Mutations in a minibinder against an Oscillospiraceae transcriptional regulator

Target, a predicted transcriptional regulator from Oscillospiraceae, possibly one domain of it: MAFYKRIKDLREDSDKTQKEIADYLGTCYQYYAVYEKGKSEISFERAIMLADYYNVSLDYIAERTDNKMGMCPALSKEQSEFLNTYSRLSERDKRLISSLMNEMEQQK

Starting minibinder: SVTETIKAALKGLILIAKKMFGPERARELREAVQPSLGDPNPSREKLRRDAIRFFKLLIKYGREKGKEAERKARKAARVVMELFEQD

Co-folded model of the target and the binder:
């Protein structure tokens, strides 16, 4: 049975009650509570609604990435972690890192 | 910061090493530096020790693959280790 433990974390981080999320999904509080406990599978359509509500990717909800905002669907966890660190660097340091990686990968 | 630049370099080299040497060796490289990469504020000395361990492995794997891979690994080590000398 699929268990999406991140939906509980997302709700608590947003300071929302289970009732508020149930109302958004168009379901009752008790029905929503079993999703968070892993006692019932959430439908694909409700998973999309939660992704939209919290402004995160479906891949984040499914634990396929640690990046909430989602990146290219083909990105691995390692690629996302690199890009998160890389994106915060100065332009000078970005050029240093990209040059280093290109030279390392290049075959002549 | 210099620390974040060094972290980015190490993460980028792990991605390249996965392509060059395969996933098992890339995992070993990641493990060598994981204490510093998992620490939001590692000491410069801790990061340097982990980086030295990382590049010793990278150079070893490069040598086993061939002289050109070894040359590239040694150049990468020089570039990154010089960052530790900045203020």
């Amino acid at each position: 049975m699929a268990f999406y433990k991140r939906i509980k974390d997302l709700r608590e981080d947003s300071d929302k009650t289970q009732k508020e999320i149930a109302d958004y999904l168009g379901t009752c509080y008790q029905y929503y509570a079993v999703y968070e406990k892993g006692k019932s599978e959430i439908s694909f359509e409700r998973a999309i609604m939660l992704a939209d509500y919290y402004n995160v990717s479906l891949d984040y909800i499914a634990e396929r990435t640690d990046n909430k905002m989602g990146m290219c669907p083909a990105l691995s966890k390692e690629q996302s972690e690199f890009l998160n660190t890389y994106s915060r660097l100065s332009e000078r340091d970005k050029r240093l890192i990209s040059s280093l990686m290109n030279e390392m990968e290049q075959q002549k | 910061s210099v620390t974040e630049t060094i972290k980015a370099a190490l993460k980028g080299l792990i991605l390249i090493a996965k392509k060059m040497f395969g996933p098992e060796r890339a995992r070993e490289l990641r493990e060598a530096v994981q204490p510093s990469l998992g620490d939001p504020n590692p000491s410069r000395e801790k990061l340097r020790r982990d980086a030295i361990r990382f590049f010793k492995l990278l150079i070893k794997y490069g040598r086993e693959k061939g002289k050109e891979a070894e040359r590239k690994a040694r150049k990468a080590a020089r570039v990154v280790m010089e960052l530790f000398e900045q203020d």

The site lay in the target's C-terminal helices, where nonpolar F82, L96, L100, M101 and M104 sat among acidic E78, D93, E103 and E105. The binder met it mainly with helices 1 and 4. All structures and binding effects here were computed, not measured. Each mutant was built on the incumbent, the best design up to that point, and compared with it.

1. Q34->E/Q86->E. Binder Q34, in helix 2, had no steady target contact, and loop residue Q86 grazed target R92. Computed binding was essentially unchanged, and the starting design remained the incumbent. E86 formed a salt bridge with target R92, but binder R30 lost its bridge to target E78, perhaps cancelling the gain.

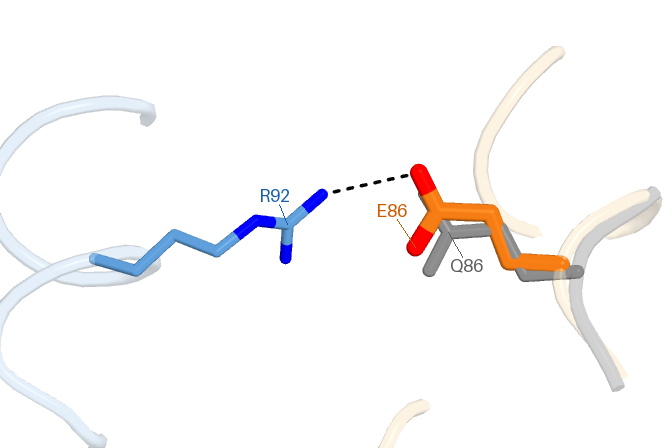
Q86->E beside target R92, with the old side chain gray, the new one orange and target residues blue. Here and below, any dashes link polar atoms that lie close in one sampled model; some don't hold up in repeat predictions, and the text doesn't count them.

2. K11->R/L15->H. In helix 1, K11 lay on target F82 and hydrogen-bonded to T85, while L15 rested against target E78, Q79 and F82. The pair was predicted to weaken binding sharply. No reliable complex emerged. Polar histidine may be a poor partner for the F82 ring, though arginine could also have contributed.

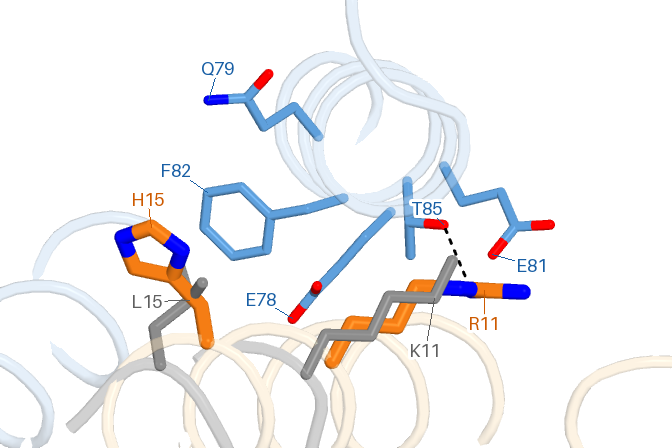
K11->R/L15->H with target E78, Q79, E81, F82 and T85.

3. T5->L/A76->D. T5, in helix 1, hydrogen-bonded to target D93, and A76, in helix 4, brushed target L100 and M104. Computed binding went down. L5 reached target L96 and I97 but could not keep the hydrogen bond. D76 put a carboxylate against target L100 and M104, a probable cost on a nonpolar surface, and binder L13 lost contact with both.

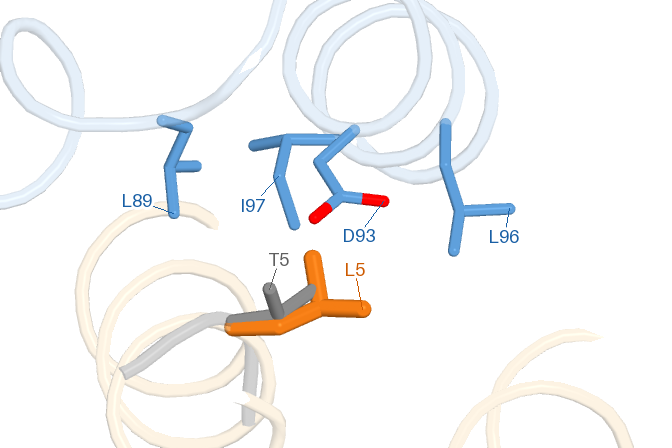
T5->L with target L89, D93, L96 and I97.

4. A8->P/I16->V. In helix 1, A8 touched target T85, and I16 touched target M101, M104 and E105. The mutant was predicted to impair binding. V16 kept those partners and P8 added target L89 and I97, but binder K11 lost its hydrogen bond to target T85. Proline, which lacks a backbone NH, may have distorted the helix.

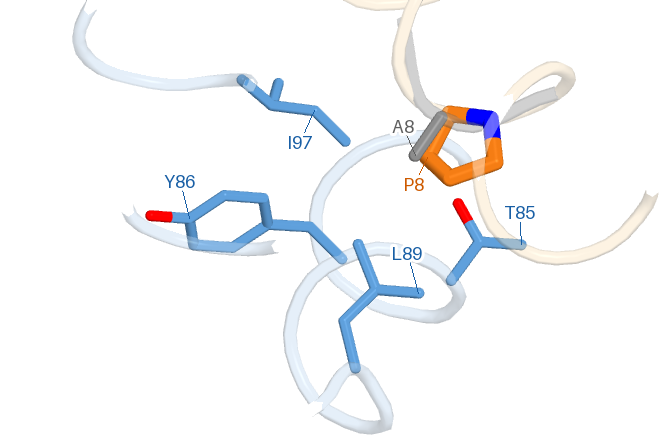
A8->P with target T85, Y86, L89 and I97.

5. L13->F/K72->Y. L13, in helix 1, covered target L100 and M104. K72, in helix 4, lay along target M104 and hydrogen-bonded to the Q106 backbone. These mutations were predicted to be severely damaging. The binder found no dependable placement, so crowding of M104 by the aromatic rings is only a guess.

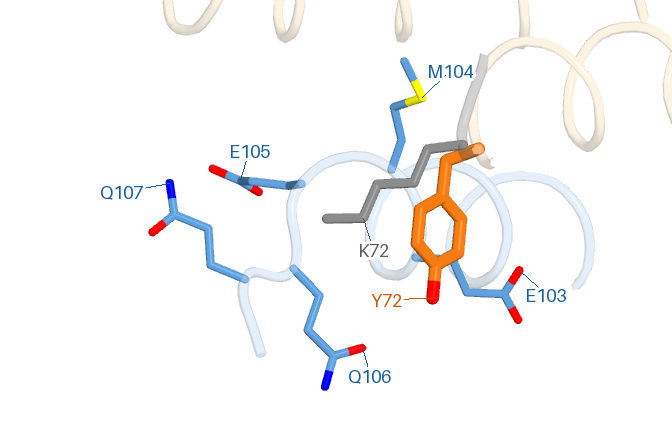
K72->Y, overlaid on the earlier pose, with target E103 through Q107.

6. K72->M/L83->N. Both sat in helix 4, K72 contacting target M104 and Q106, and L83 contacting target L96. Computed binding fell steeply. No trustworthy pose was available to explain it, but methionine lacks lysine's hydrogen-bonding tip, and asparagine offers little nonpolar surface to a leucine.

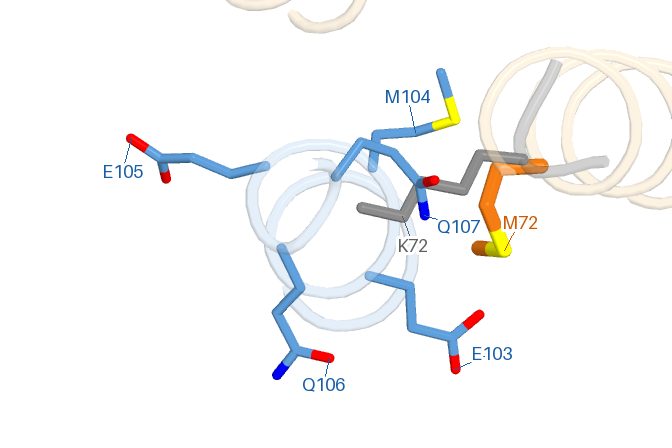
K72->M with target E103 through Q107.

7. G12->A/K19->Q. In helix 1, G12 lay just at the reach of target F82 and M101, and K19 formed a salt bridge with target E105. The pair was predicted to weaken binding. A12 pressed against its neighbours, Q19 found no steady partner, and binder M20 and L58 lost contact with target M104. Either the missing charge or a methyl group propping the helices apart could account for this.

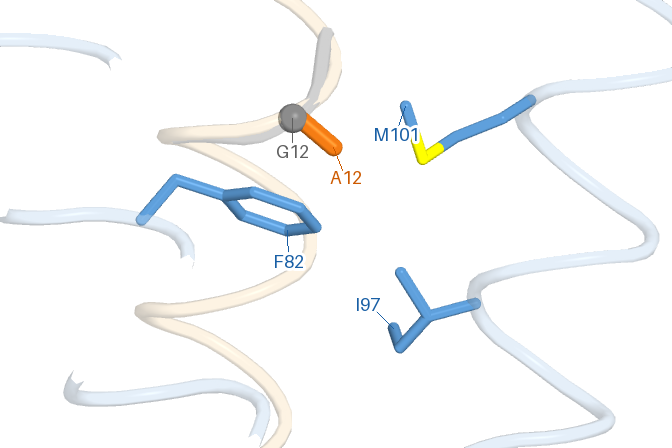
G12->A with target F82, I97 and M101.

8. A9->K/K72->R. A9, in helix 1, skimmed target I97 and L100, while K72 held target M104 and Q106. The mutant was predicted to impair binding severely. Its pose was uncertain. Arginine preserved the charge at 72, so the likelier cause was a long, charged lysine facing nonpolar side chains.

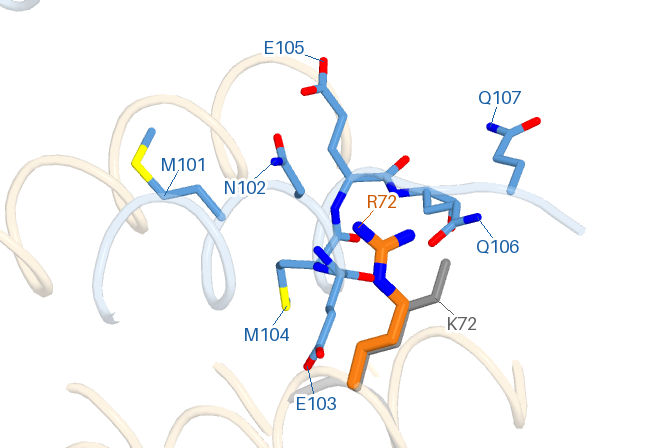
K72->R, overlaid on the earlier pose, with target M101 through Q107.

9. E4->L/K72->R. E4, early in helix 1, made only glancing contact with target T85, R88 and L89, and K72 again started against target M104 and Q106. The pair was predicted to strengthen binding and became the incumbent. L4 settled onto the residues that glutamate had grazed, and R72 hydrogen-bonded to target Q106 and the M104 backbone. Leucine's nonpolar surface and arginine's extra donors could both have helped. The result also pointed to K9 as the problem in mutant 8.

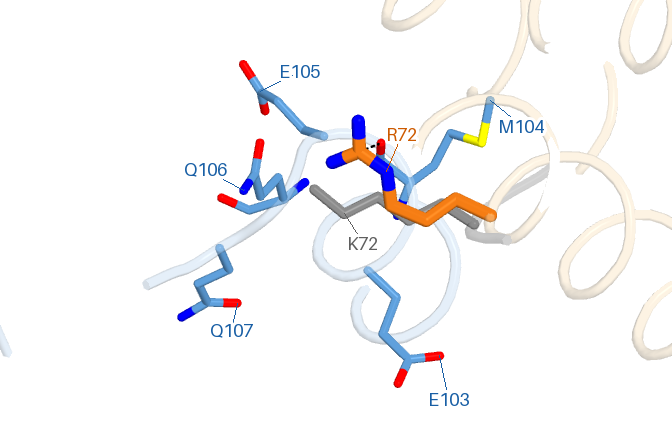
K72->R with target E103 through Q107.

10. L4->E/G12->A. L4 sat on target T85, R88 and L89, and G12 faced target F82 and M101. Computed binding dropped sharply. E4 kept only marginal contact, A12 again pressed on its neighbours, and binder R72 lost its hydrogen bond to the target M104 backbone. Lost packing and added bulk may have compounded each other.

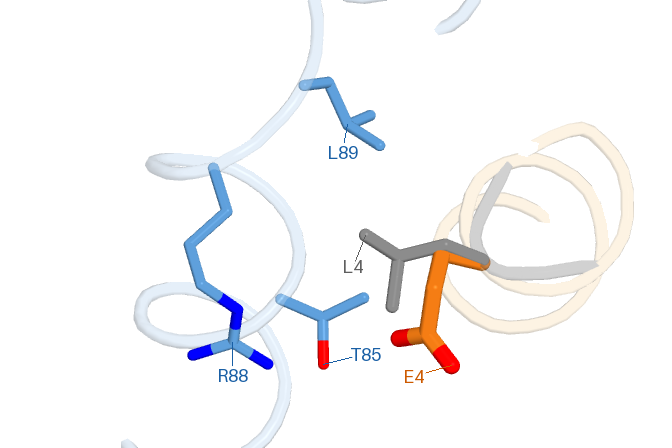
L4->E with target T85, R88 and L89, the old binder overlaid on the new pose.

11. K11->H/M20->W. K11 contacted target F82 and T85, and M20, also in helix 1, touched target M104. The combination was predicted to be highly damaging. H11 lay against target E81, F82 and T85 without the hydrogen bond, and W20 spread from target M104 to Q107. Binder L13, K18 and L58 lost contacts with target L100, E78 and M104, respectively, suggesting that the rings shifted the fit.

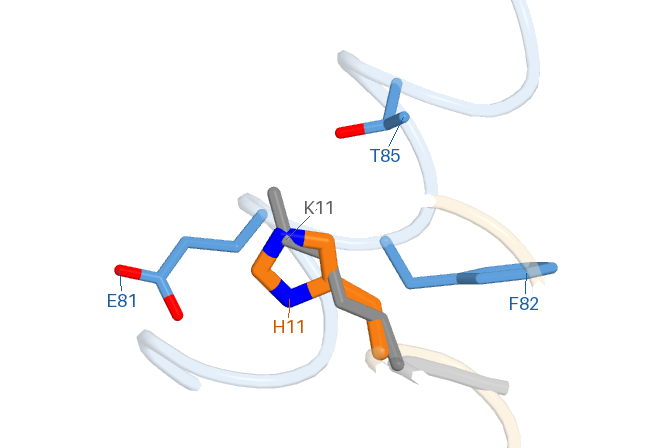
K11->H with target E81, F82 and T85.

12. I16->V/E68->D. I16 lay against target M101, M104 and E105, while E68, in helix 4, had no steady partner. This mutant was predicted to be advantageous and took over as incumbent. V16 kept the same neighbours, D68 grazed target Q106, and binder A73 gained contact with target M104. Shorter side chains may have allowed closer seating, but the contacts did not show which mutation mattered. Valine's presence here made proline the stronger suspect in mutant 4.

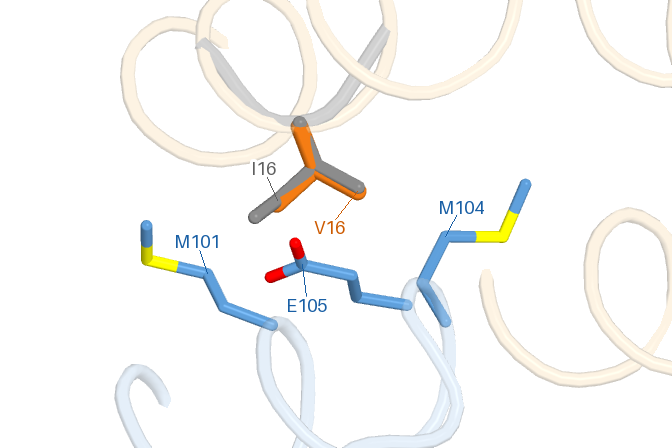
I16->V with target M101, M104 and E105.

13. L4->W/A76->I. L4 covered target T85, R88 and L89, and A76 lightly touched target L100 and M104. Computed binding went down. W4 hydrogen-bonded to the target T85 backbone but gave up L89. I76 met target L100, E103 and M104, while binder R72 shifted from target M104 to E103. As with aspartate, a larger residue at 76 coincided with binder L13 leaving target L100, suggesting little spare room.

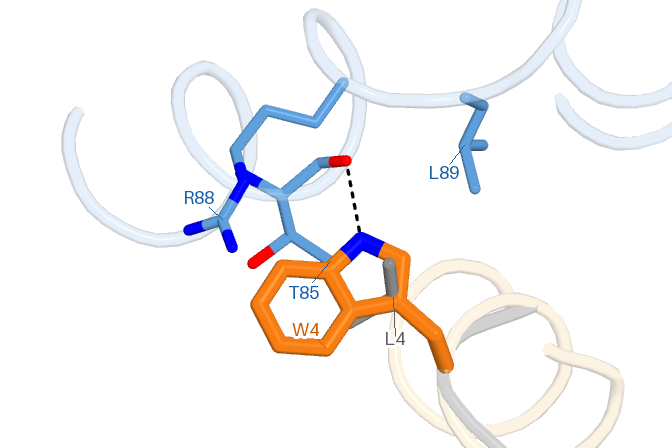
L4->W with target T85, R88 and L89, the old binder overlaid on the new pose.

14. G12->L/Q86->Y. G12 barely reached target F82 and M101, and Q86 had no steady contact in this incumbent. The pair was predicted to weaken binding greatly. Y86 found no partner. L12 contacted target F82, I97, L100 and M101, but binder V16 lost target M101, and binder L58 and A73 lost target M104. The leucine probably acted as a wedge.

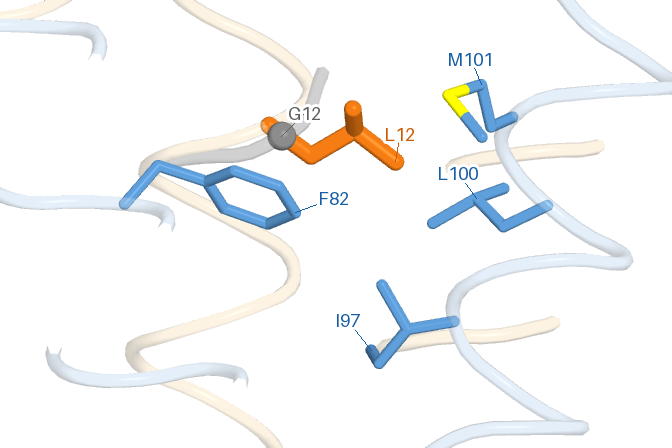
G12->L with target F82, I97, L100 and M101.

15. G12->A/R72->K. G12 faced target F82 and M101, and R72 hydrogen-bonded to target M104 and Q106. Computed binding fell a long way. K72 bonded to the target Q106 backbone but not to M104, which also lost contact with binder L58 and A73. Every mutant with a side chain at 12 had fared worse, consistent with a need for close approach there, although each carried another mutation.

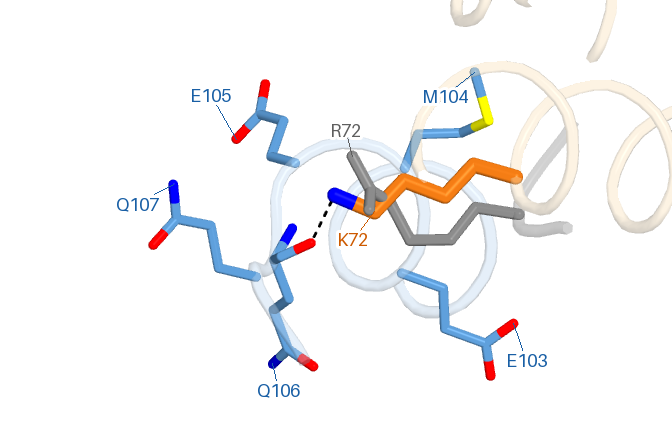
R72->K with target E103 through Q107.

16. L4->E/D68->E. These reversions replaced the leucine on target T85, R88 and L89 and the aspartate near target Q106. They were predicted to impair binding. E4 formed a salt bridge with target R88, E68 still only grazed Q106, and binder A73 lost target M104. An exposed ion pair may be worth less here than leucine's packing, though the longer residue at 68 could share the blame.

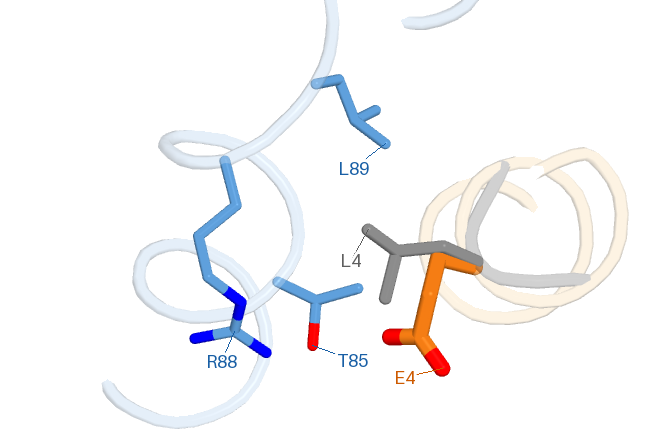
L4->E with target T85, R88 and L89.

17. A9->K/L15->F. A9 lay near target I97 and L100, and L15 rested on target E78, Q79 and F82. The mutant was predicted to be very damaging. As in mutant 8, which also carried K9, no convincing complex formed. That again implicated lysine and left the effect of phenylalanine unresolved.

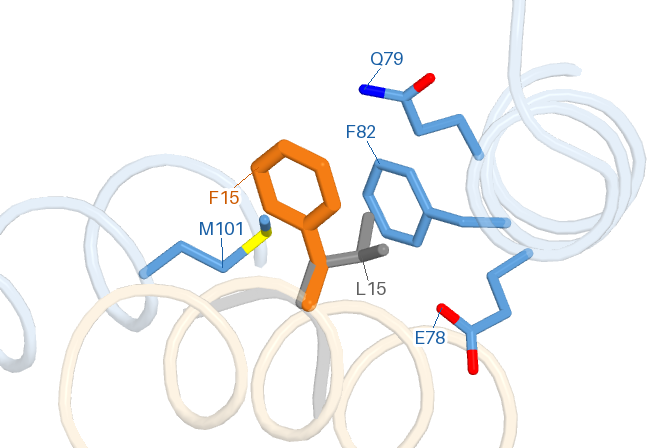
L15->F, overlaid on the earlier pose, with target E78, Q79, F82 and M101.

18. L15->W/D68->S. L15 contacted target E78, Q79 and F82, and D68 brushed target Q106. Computed binding declined. W15 kept target Q79 and F82 but exchanged E78 for L83, while S68 remained marginal. The indole may have fitted less well than leucine, but the contacts gave no clear explanation.

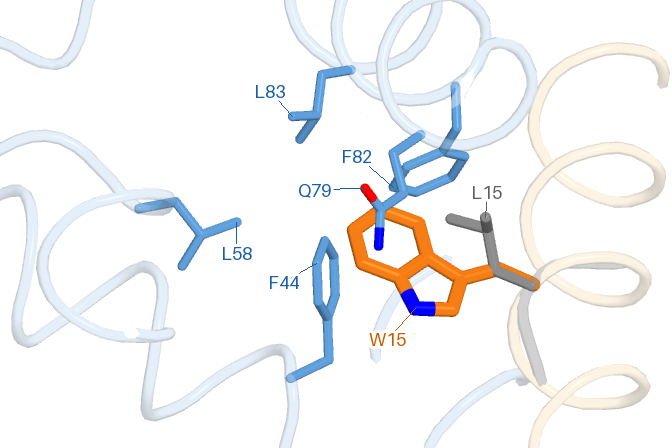
L15->W with target F44, L58, Q79, F82 and L83, the old binder overlaid on the new pose.

19. R30->E/R72->P. R30, in helix 2, formed a salt bridge with target E78, and R72 hydrogen-bonded to target M104 and Q106. The pair was predicted to weaken binding. E30 placed a like charge beside target E78, which also lost its bridge to binder K18. P72 touched target E103 and M104 but donated no hydrogen bonds. Repulsion and the missing bonds probably both contributed.

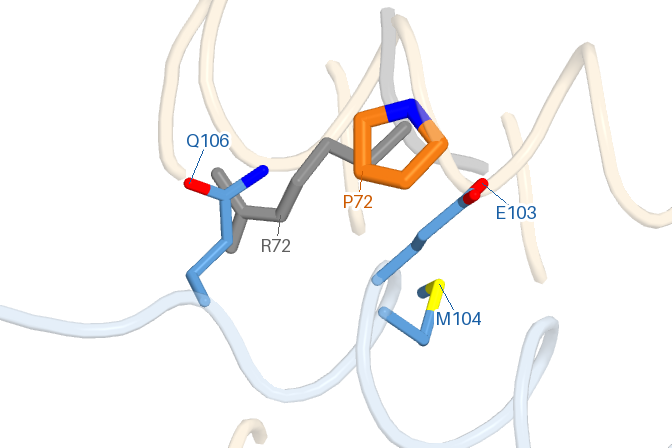
R72->P with target E103, M104 and Q106.

The best design was mutant 12, carrying E4->L/I16->V/E68->D/K72->R. It had a confidently modelled interface and was predicted to bind far better than the start.

Final sequence: SVTLTIKAALKGLILVAKKMFGPERARELREAVQPSLGDPNPSREKLRRDAIRFFKLLIKYGREKGKDAERRARKAARVVMELFEQD

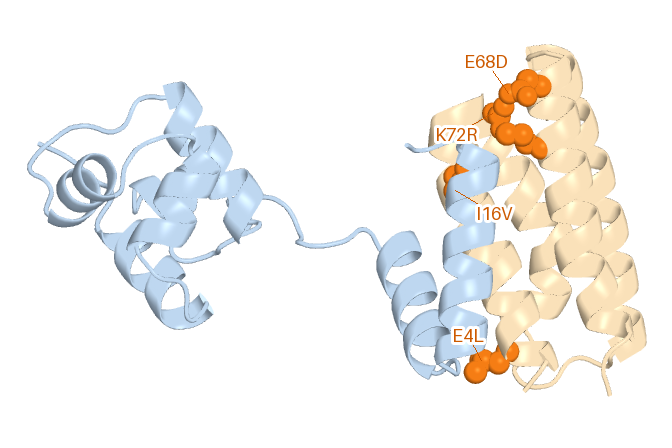
The final complex, with the target pale blue, the binder pale orange and side chains that differ from the start as orange spheres.

The predictions favored a close, largely nonpolar fit, although paired mutations make each preference an inference. In helix 1, that meant leucine at 4 for target T85, R88 and L89, leucine at 13 for target L100 and M104, leucine at 15 for target F82, and a compact valine at 16 for target M101 and M104. Target M104 was the hub, also met by binder M20, F21, L58, R72 and A73, while binder V79 and L83 covered target L100 and L96.

Around this core, the favored design had hydrogen-bond donors: T5 for target D93, K11 for target T85, and arginine at 72 for target M104 and Q106. Positive side chains answered the target's acids, with binder K18 and R30 at E78, K19 at E105 and K75 at E103.

The predictions also favored keeping glycine at 12 and alanine at 8, 9 and 76. They argued against charges facing target I97, L100 and M104, an acid beside target E78, proline in the contact helices, and new aromatic bulk, whose added contacts often came at the expense of existing ones.